The target was a CatA-like O-acetyltransferase from Enterococcaceae, or possibly one domain of that protein.

Target sequence: MEFIKINLDTWNRKEHYEHFNALASCSFNVTEKIDITDLISFLKRNQINFYPAYLYLVSKSVNEIKELRMTILDGELGYYSVSNPSYTVFNKQENIFYSLVTEYNDDFELFLATYYQDNKLHKNSKRLSPQNKIGPNTINISSLPWVNFSAFDINLKYDDYLQPIITNGKYVVEQDFLIMPLSIRVNHSVTDGYHVGLFFERFKDNIRELIKNSYLTHR

Starting minibinder, 68 residues: SDEDDDPEEVEELLNDVLDVLAEIGFTDQELDYFEWYQKDAPGGGFSKKELEEMLREAEEALEVLNRR

Structure prediction before any mutation:
Amino acid sequence: MEFIKINLDTWNRKEHYEHFNALASCSFNVTEKIDITDLISFLKRNQINFYPAYLYLVSKSVNEIKELRMTILDGELGYYSVSNPSYTVFNKQENIFYSLVTEYNDDFELFLATYYQDNKLHKNSKRLSPQNKIGPNTINISSLPWVNFSAFDINLKYDDYLQPIITNGKYVVEQDFLIMPLSIRVNHSVTDGYHVGLFFERFKDNIRELIKNSYLTHR
Amino acid sequence: SDEDDDPEEVEELLNDVLDVLAEIGFTDQELDYFEWYQKDAPGGGFSKKELEEMLREAEEALEVLNRR
């Protein structure tokens, strides 16, 4: 993992960054309906749980877009070469959530193995953050699998958090398709509508690539 | 929840919803969260009518998946 500095003198979004960074708060939320029918069908046939696959697909899409990995480190704007999903897990024994970070890997099967190992190691944790030495290069990923939403808003008290927050909701059947809401909240100082649109397109492309590559792997 | 709802009927509906969601592929932790939300969360829980609708939707989703 590296932190790659942005050269503000040559960056084509310098004026955008300075403009929106001068505002007290400038973030926005976008929600898109995603057809996940083929994804869910593929996962069910292969006995793969939805949540870790969802975490992988979001993480893969974010790791293809540097503007979604930007932060300030030691006063310098830059981005991490890779960011890892930070997600929540419910502890039934204590009726609380705890947070885990799983190292991203472009290899889907390796990501799944790491996810299950992390969950096994910290099963039933009583600590909110049971892992030691969590790096700052994280992707905040949330899930409301029981709430169908058409719009979703997250507001932070202090708007110096430049990284995205990504949330999915309950999917519904629309005709012969399973349609899931997917929301992304971004800081406008480093992200605009182009990057948000690209995230949604990469997410959909990555679903198709996952299904196609699994067929080739199992030949 | 609705004060007129029969607790035994709500519990049966909850279990039916959880069974279908498990077949669709939700994790045990996600199902545990749903159950906690229904039974124990402050200000939480779905009414009988809401659970019936959730069951119908989950069964319809499973039918879509089974046709594929």

The site had two main regions. An aromatic surface around target Phe90, Phe97 and Trp146, bordered by Lys92 and Asn95, met the binder's second helix. A largely aliphatic surface including target Ile40, Val173 and Leu178 met its third helix. The binder loop leading into the second helix formed backbone hydrogen bonds with target Asn49 and Phe50.

All structures and outcomes were computed, not measured. Each trial was compared with the parent sequence, meaning the best design at that point.

## Trial 1: Asp40His

With Asp40His in the binder's second helix, the complex was predicted to be less stable. The aspartate had no consistent target contact, and the variant could not be placed reliably, so the contacts did not explain the loss. The aspartate was kept.

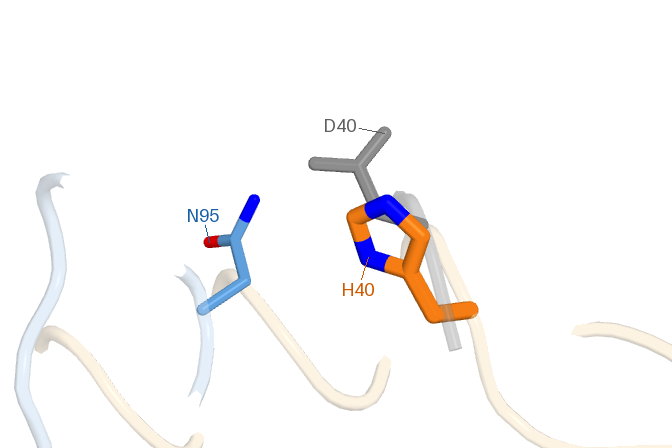
Asp40His beside target Asn95, with the old side chain in gray, the new one in orange and the target residue in blue. Only one of the repeated predictions is pictured each time, with dashes for its possible hydrogen bonds; the text counts only contacts that most of the models share.

## Trial 2: Trp36Ser

Modeling suggested that Trp36Ser loosened binding. This second-helix tryptophan had rested against target Phe90 and Asn95. Losing its broad ring may have cost nonpolar contact, although the variant gave no dependable structure to check. The parent sequence stood.

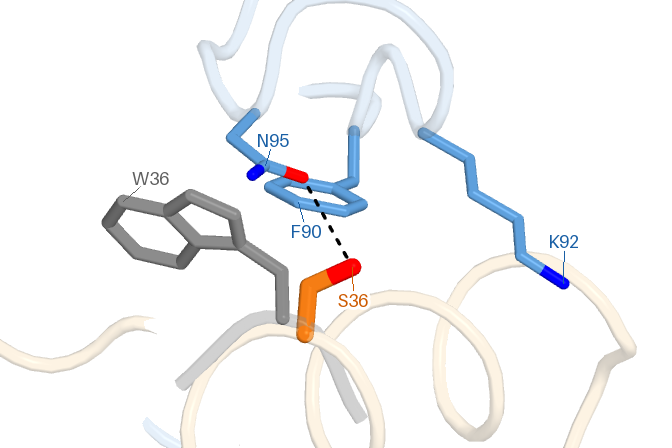
Trp36Ser with target Phe90, Lys92 and Asn95.

## Trial 3: Phe34Leu

As a result of Phe34Leu, predicted affinity was essentially neither gained nor lost. Both side chains reached from the second helix to target Trp146, suggesting that this contact did not require an aromatic partner. Binder Glu30 and Leu31 gained contacts with that tryptophan, and binder Tyr33 with target Pro145, but without net benefit. The parent sequence was unchanged.

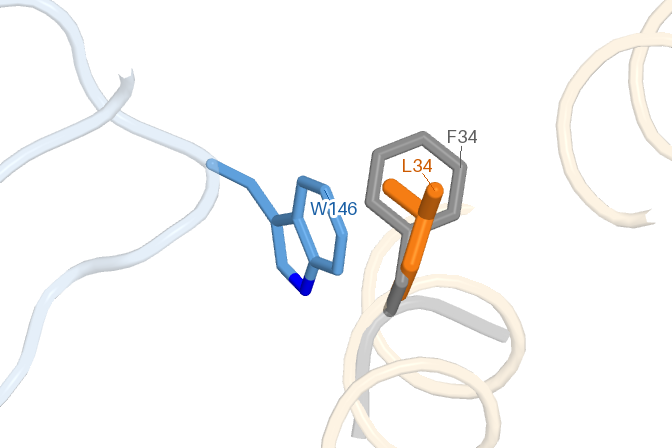
Phe34Leu with target Trp146.

## Trial 4: Phe34Ile

Phe34Ile left the binder's predicted hold looser and was dropped. Phenylalanine had lain against target Trp146, whereas the variant had no reliable placement. Isoleucine matches leucine in size but branches closer to the backbone, so its shape may have suited the helix or the neighboring ring less well.

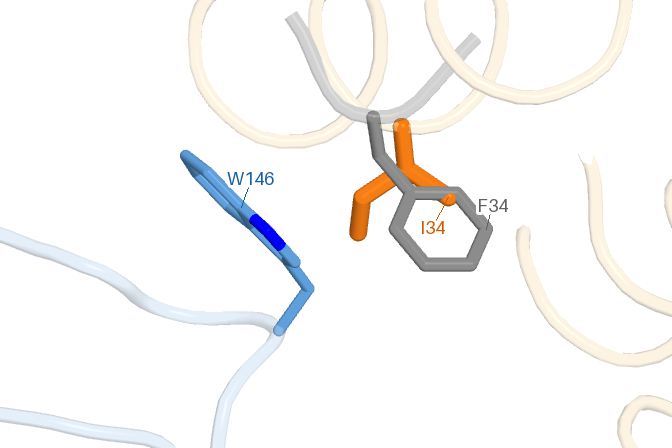
Phe34Ile with target Trp146.

## Trial 5: Asn66Gln

Once the binder acquired Asn66Gln, the complex was expected to be less stable. This third-helix asparagine had only grazed target Lys44, and the variant's binding geometry was uncertain. The contacts offered no explanation, and the asparagine stayed.

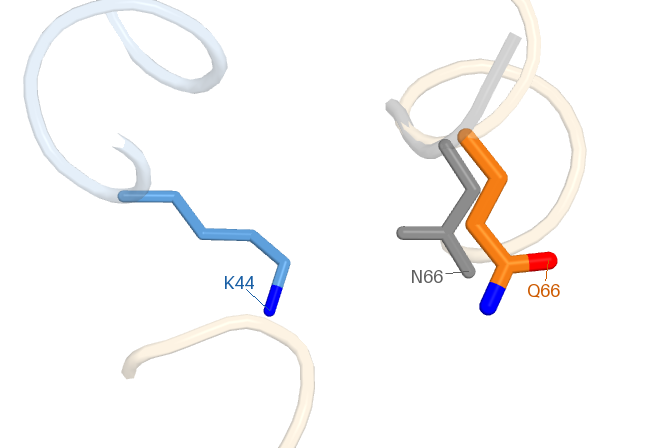
Asn66Gln with target Lys44.

## Trial 6: Ala61Ile

The modeled complex suggested that Ala61Ile tightened binding. From the third helix, alanine had scarcely reached target Tyr171, Val173 and Leu178. Isoleucine settled against them, and binder Val64 also gained contact with target Val173. The larger aliphatic side chain probably filled hydrophobic space that a methyl group had left open. This variant became the parent sequence.

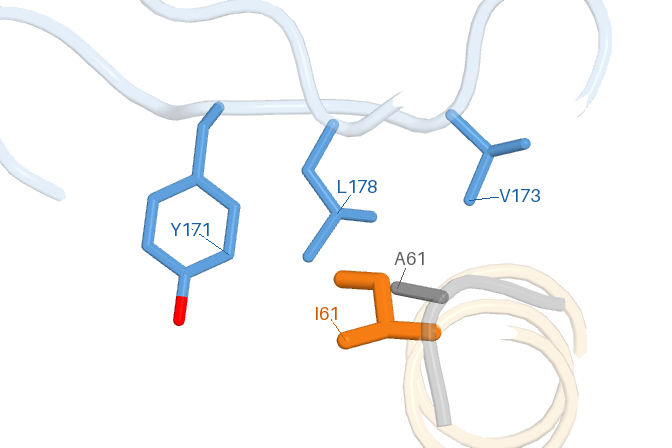
Ala61Ile with target Tyr171, Val173 and Leu178.

## Trial 7: Tyr33Glu

As a result of Tyr33Glu, predicted affinity was lost. The second-helix tyrosine had nestled among target Phe90, Phe97, Pro145 and Trp146, while glutamate only brushed target Lys92. Binder Gly25 also lost its hydrogen bonds to target Asn49 and Phe50, and binder Gln29 parted from target Val89. A carboxylate was probably a poor replacement for a ring on this nonpolar surface, and the tyrosine was retained.

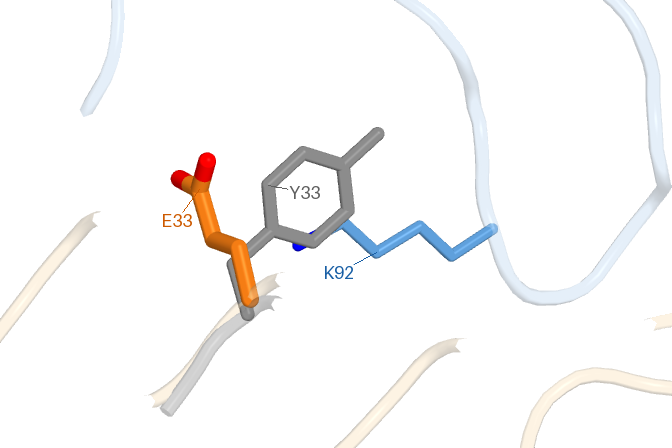
Tyr33Glu with target Lys92, the old binder superimposed on the new pose.

## Trial 8: Glu30Asn

Glu30Asn left the computed hold on the target far looser and was discarded. The second-helix glutamate had touched target Tyr51 and shared a backbone-mediated hydrogen bond with target Trp146. The shorter, neutral asparagine may have failed to preserve that arrangement, but no trustworthy structure of the variant emerged.

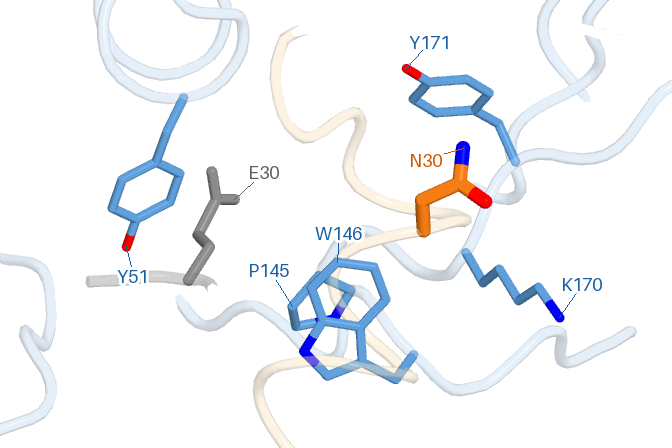
Glu30Asn superimposed on the earlier design's pose, with target Tyr51, Pro145, Trp146, Lys170 and Tyr171.

## Trial 9: Ile61Trp

With Ile61Trp, the complex was predicted to be far less stable. Isoleucine had fitted against target Tyr171, Val173 and Leu178, and the variant could not be positioned with any certainty. Taken with the alanine result, this suggested a space of limited size, underfilled by a methyl group and crowded by an indole. Isoleucine remained.

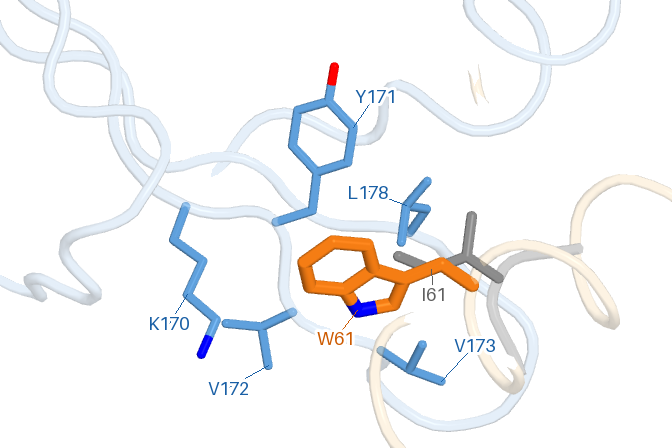
Ile61Trp with target Lys170, Tyr171, Val172, Val173 and Leu178.

## Trial 10: Gln29Ser and Trp36Ser

The model suggested that Gln29Ser and Trp36Ser together tightened binding. In the second helix, position 29 traded contact with target Val89 for a hydrogen bond to the backbone of target Phe90. Binder Ser36 still touched that phenylalanine and now hydrogen-bonded to target Asn95.

Short hydroxyl side chains may have suited these polar groups at the edge of the aromatic surface. However, Trp36Ser alone had been unfavorable before Ala61Ile was adopted, and Gln29Ser was not tested alone, so neither could take the credit. Both were carried forward.

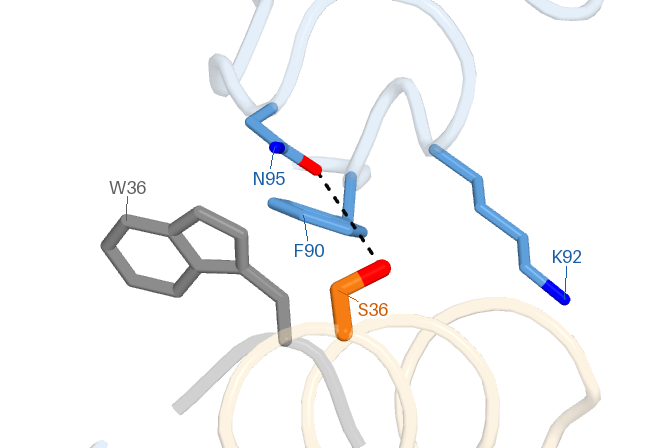
Trp36Ser with target Phe90, Lys92 and Asn95.

## Trial 11: Glu60Val

Glu60Val resulted in a large loss of predicted affinity. Both side chains touched target Val173 from the third helix, and binder Arg68 even gained a salt bridge to target Asp38, so the contacts did not account for it. The lost charge or valine's weaker helix preference may have mattered. Glutamate was kept.

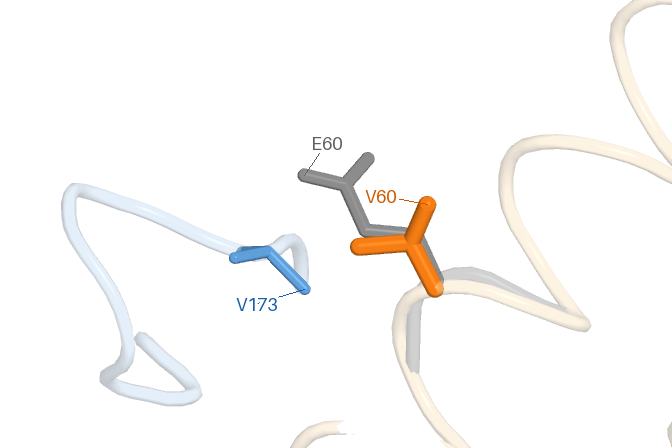
Glu60Val with target Val173.

## Trial 12: Phe34Leu

Phe34Leu, now made alongside binder Ser29, Ser36 and Ile61, left the predicted hold tighter. Leucine lay against target Trp146 as phenylalanine had, so no new contact explained the gain. Since the same substitution had been about neutral earlier, the intervening changes may have altered the fit around that ring. Leucine joined the parent sequence.

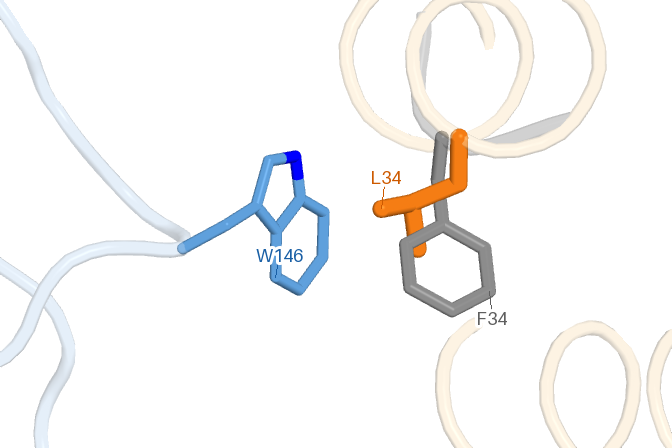
Phe34Leu beside target Trp146.

## Trial 13: Asp32Ile and Leu34Tyr

With Asp32Ile and Leu34Tyr in the second helix, the complex was expected to be far less stable. Isoleucine touched target Phe90 and Lys92 but gave up the aspartate's salt bridge to that lysine, while tyrosine kept the contact with target Trp146. Binder Leu21 and Phe26 separated from that tryptophan, and binder Gly25 lost its hydrogen bond to target Asn49, although binder Ile61 regained contact with target Val173.

Lost charge pairing, crowding by the tyrosine or both could have been responsible. Neither substitution was kept.

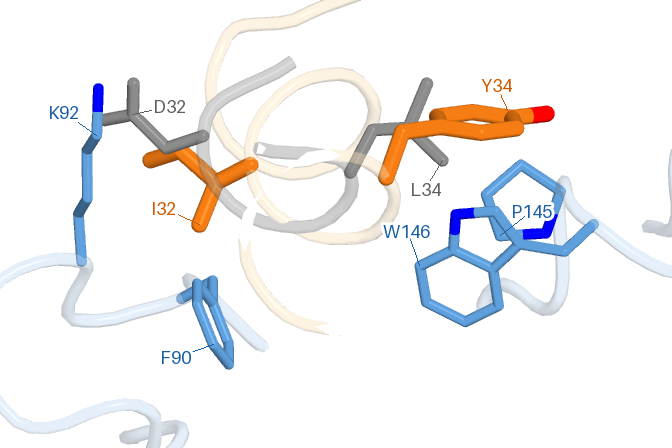
Asp32Ile and Leu34Tyr with target Phe90, Lys92, Pro145 and Trp146.

## Trial 14: Thr27Tyr

The modeled complex suggested that Thr27Tyr greatly loosened binding. This loop threonine had leaned on target Asn49. Tyrosine instead reached target Phe50, Tyr51 and Pro145 and hydrogen-bonded to target Ser143 and Asn168, while binder Glu30 also met that proline.

Meanwhile, binder Leu21, Gly25 and Tyr33 lost their respective interactions with target Trp146, Asn49 and Phe97. Accommodating the ring probably displaced contacts worth more than those it added. The threonine stayed.

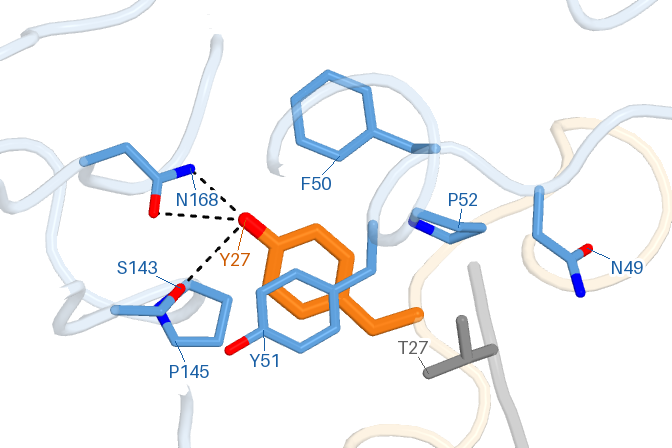
Thr27Tyr with target Asn49, Phe50, Tyr51, Pro52, Ser143, Pro145 and Asn168.

## Trial 15: Val64Ala

As a result of Val64Ala, predicted affinity fell sharply. Valine had joined the third helix to target Val173, Asp176 and Leu178. Alanine was probably too small to cover that surface, though the variant's placement was too uncertain to show it. Valine was retained.

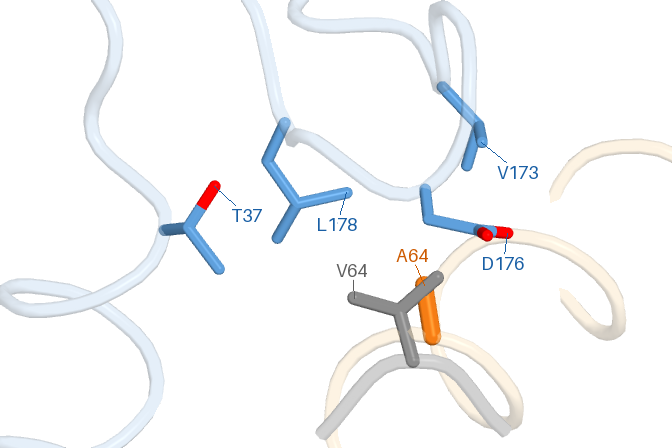
Val64Ala with target Thr37, Val173, Asp176 and Leu178.

## Trial 16: Tyr33Val and Leu34Phe

Tyr33Val with Leu34Phe left the modeled hold looser. Valine preserved the tyrosine's contacts with target Phe90 and Trp146 but missed Phe97, and position 34 stayed against the tryptophan. New contacts from binder Glu30 to target Tyr51 and Pro145, and from binder Tyr37 to target Trp146, did not compensate. Because Leu34Phe reversed an earlier gain, the loss could not be assigned to valine alone. The pair was rejected.

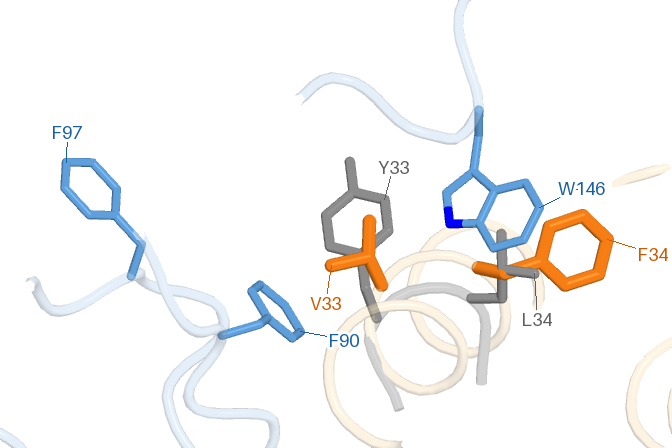
Tyr33Val and Leu34Phe with target Phe90, Phe97 and Trp146.

## The resulting design

The best design carried Gln29Ser, Phe34Leu, Trp36Ser and Ala61Ile. Its interface was modeled with confidence, and it was predicted to bind far better than the starting minibinder.

Final sequence: SDEDDDPEEVEELLNDVLDVLAEIGFTDSELDYLESYQKDAPGGGFSKKELEEMLREAEEILEVLNRR

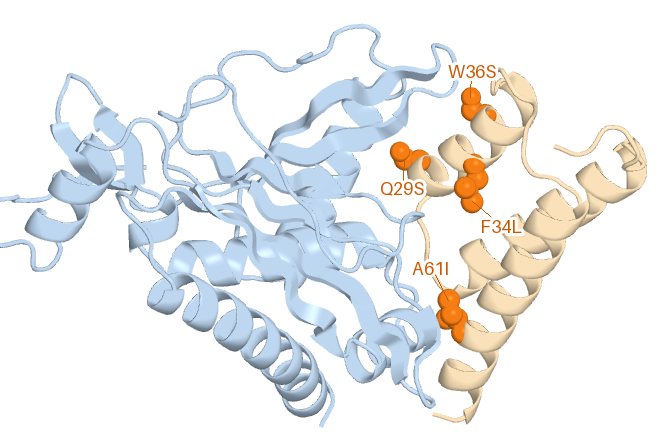
The whole final complex, with the target in pale blue, the binder in pale orange and side chains that differ from the start as orange spheres.

## What the predictions favored

On the target's aromatic surface, the predictions favored tyrosine at binder position 33 and, in the final background, leucine at 34. Around them they favored polar binder residues: Glu30, Ser29 and Ser36 as a pair, and probably an acidic Asp32 facing target Lys92. The best design also kept binder Leu21 and Phe26 against target Trp146, and the backbone of binder Gly25 bonded to target Asn49 and Phe50.

Along the binder's third helix, they favored medium-sized aliphatic side chains, Ile61 and Val64, over the patch formed by target Tyr171, Val173 and Leu178, with glutamate retained at binder position 60.

The binder changes they disfavored were a bulky ring at 27 or 61, asparagine at 30, a negative charge at 33, isoleucine at 34, valine at 60 and alanine at 61 or 64. Even the peripheral Asp40His and Asn66Gln carried a predicted cost. Overall, they favored filling the available hydrophobic space while preserving the loop's hydrogen bonds and the contacts around target Trp146.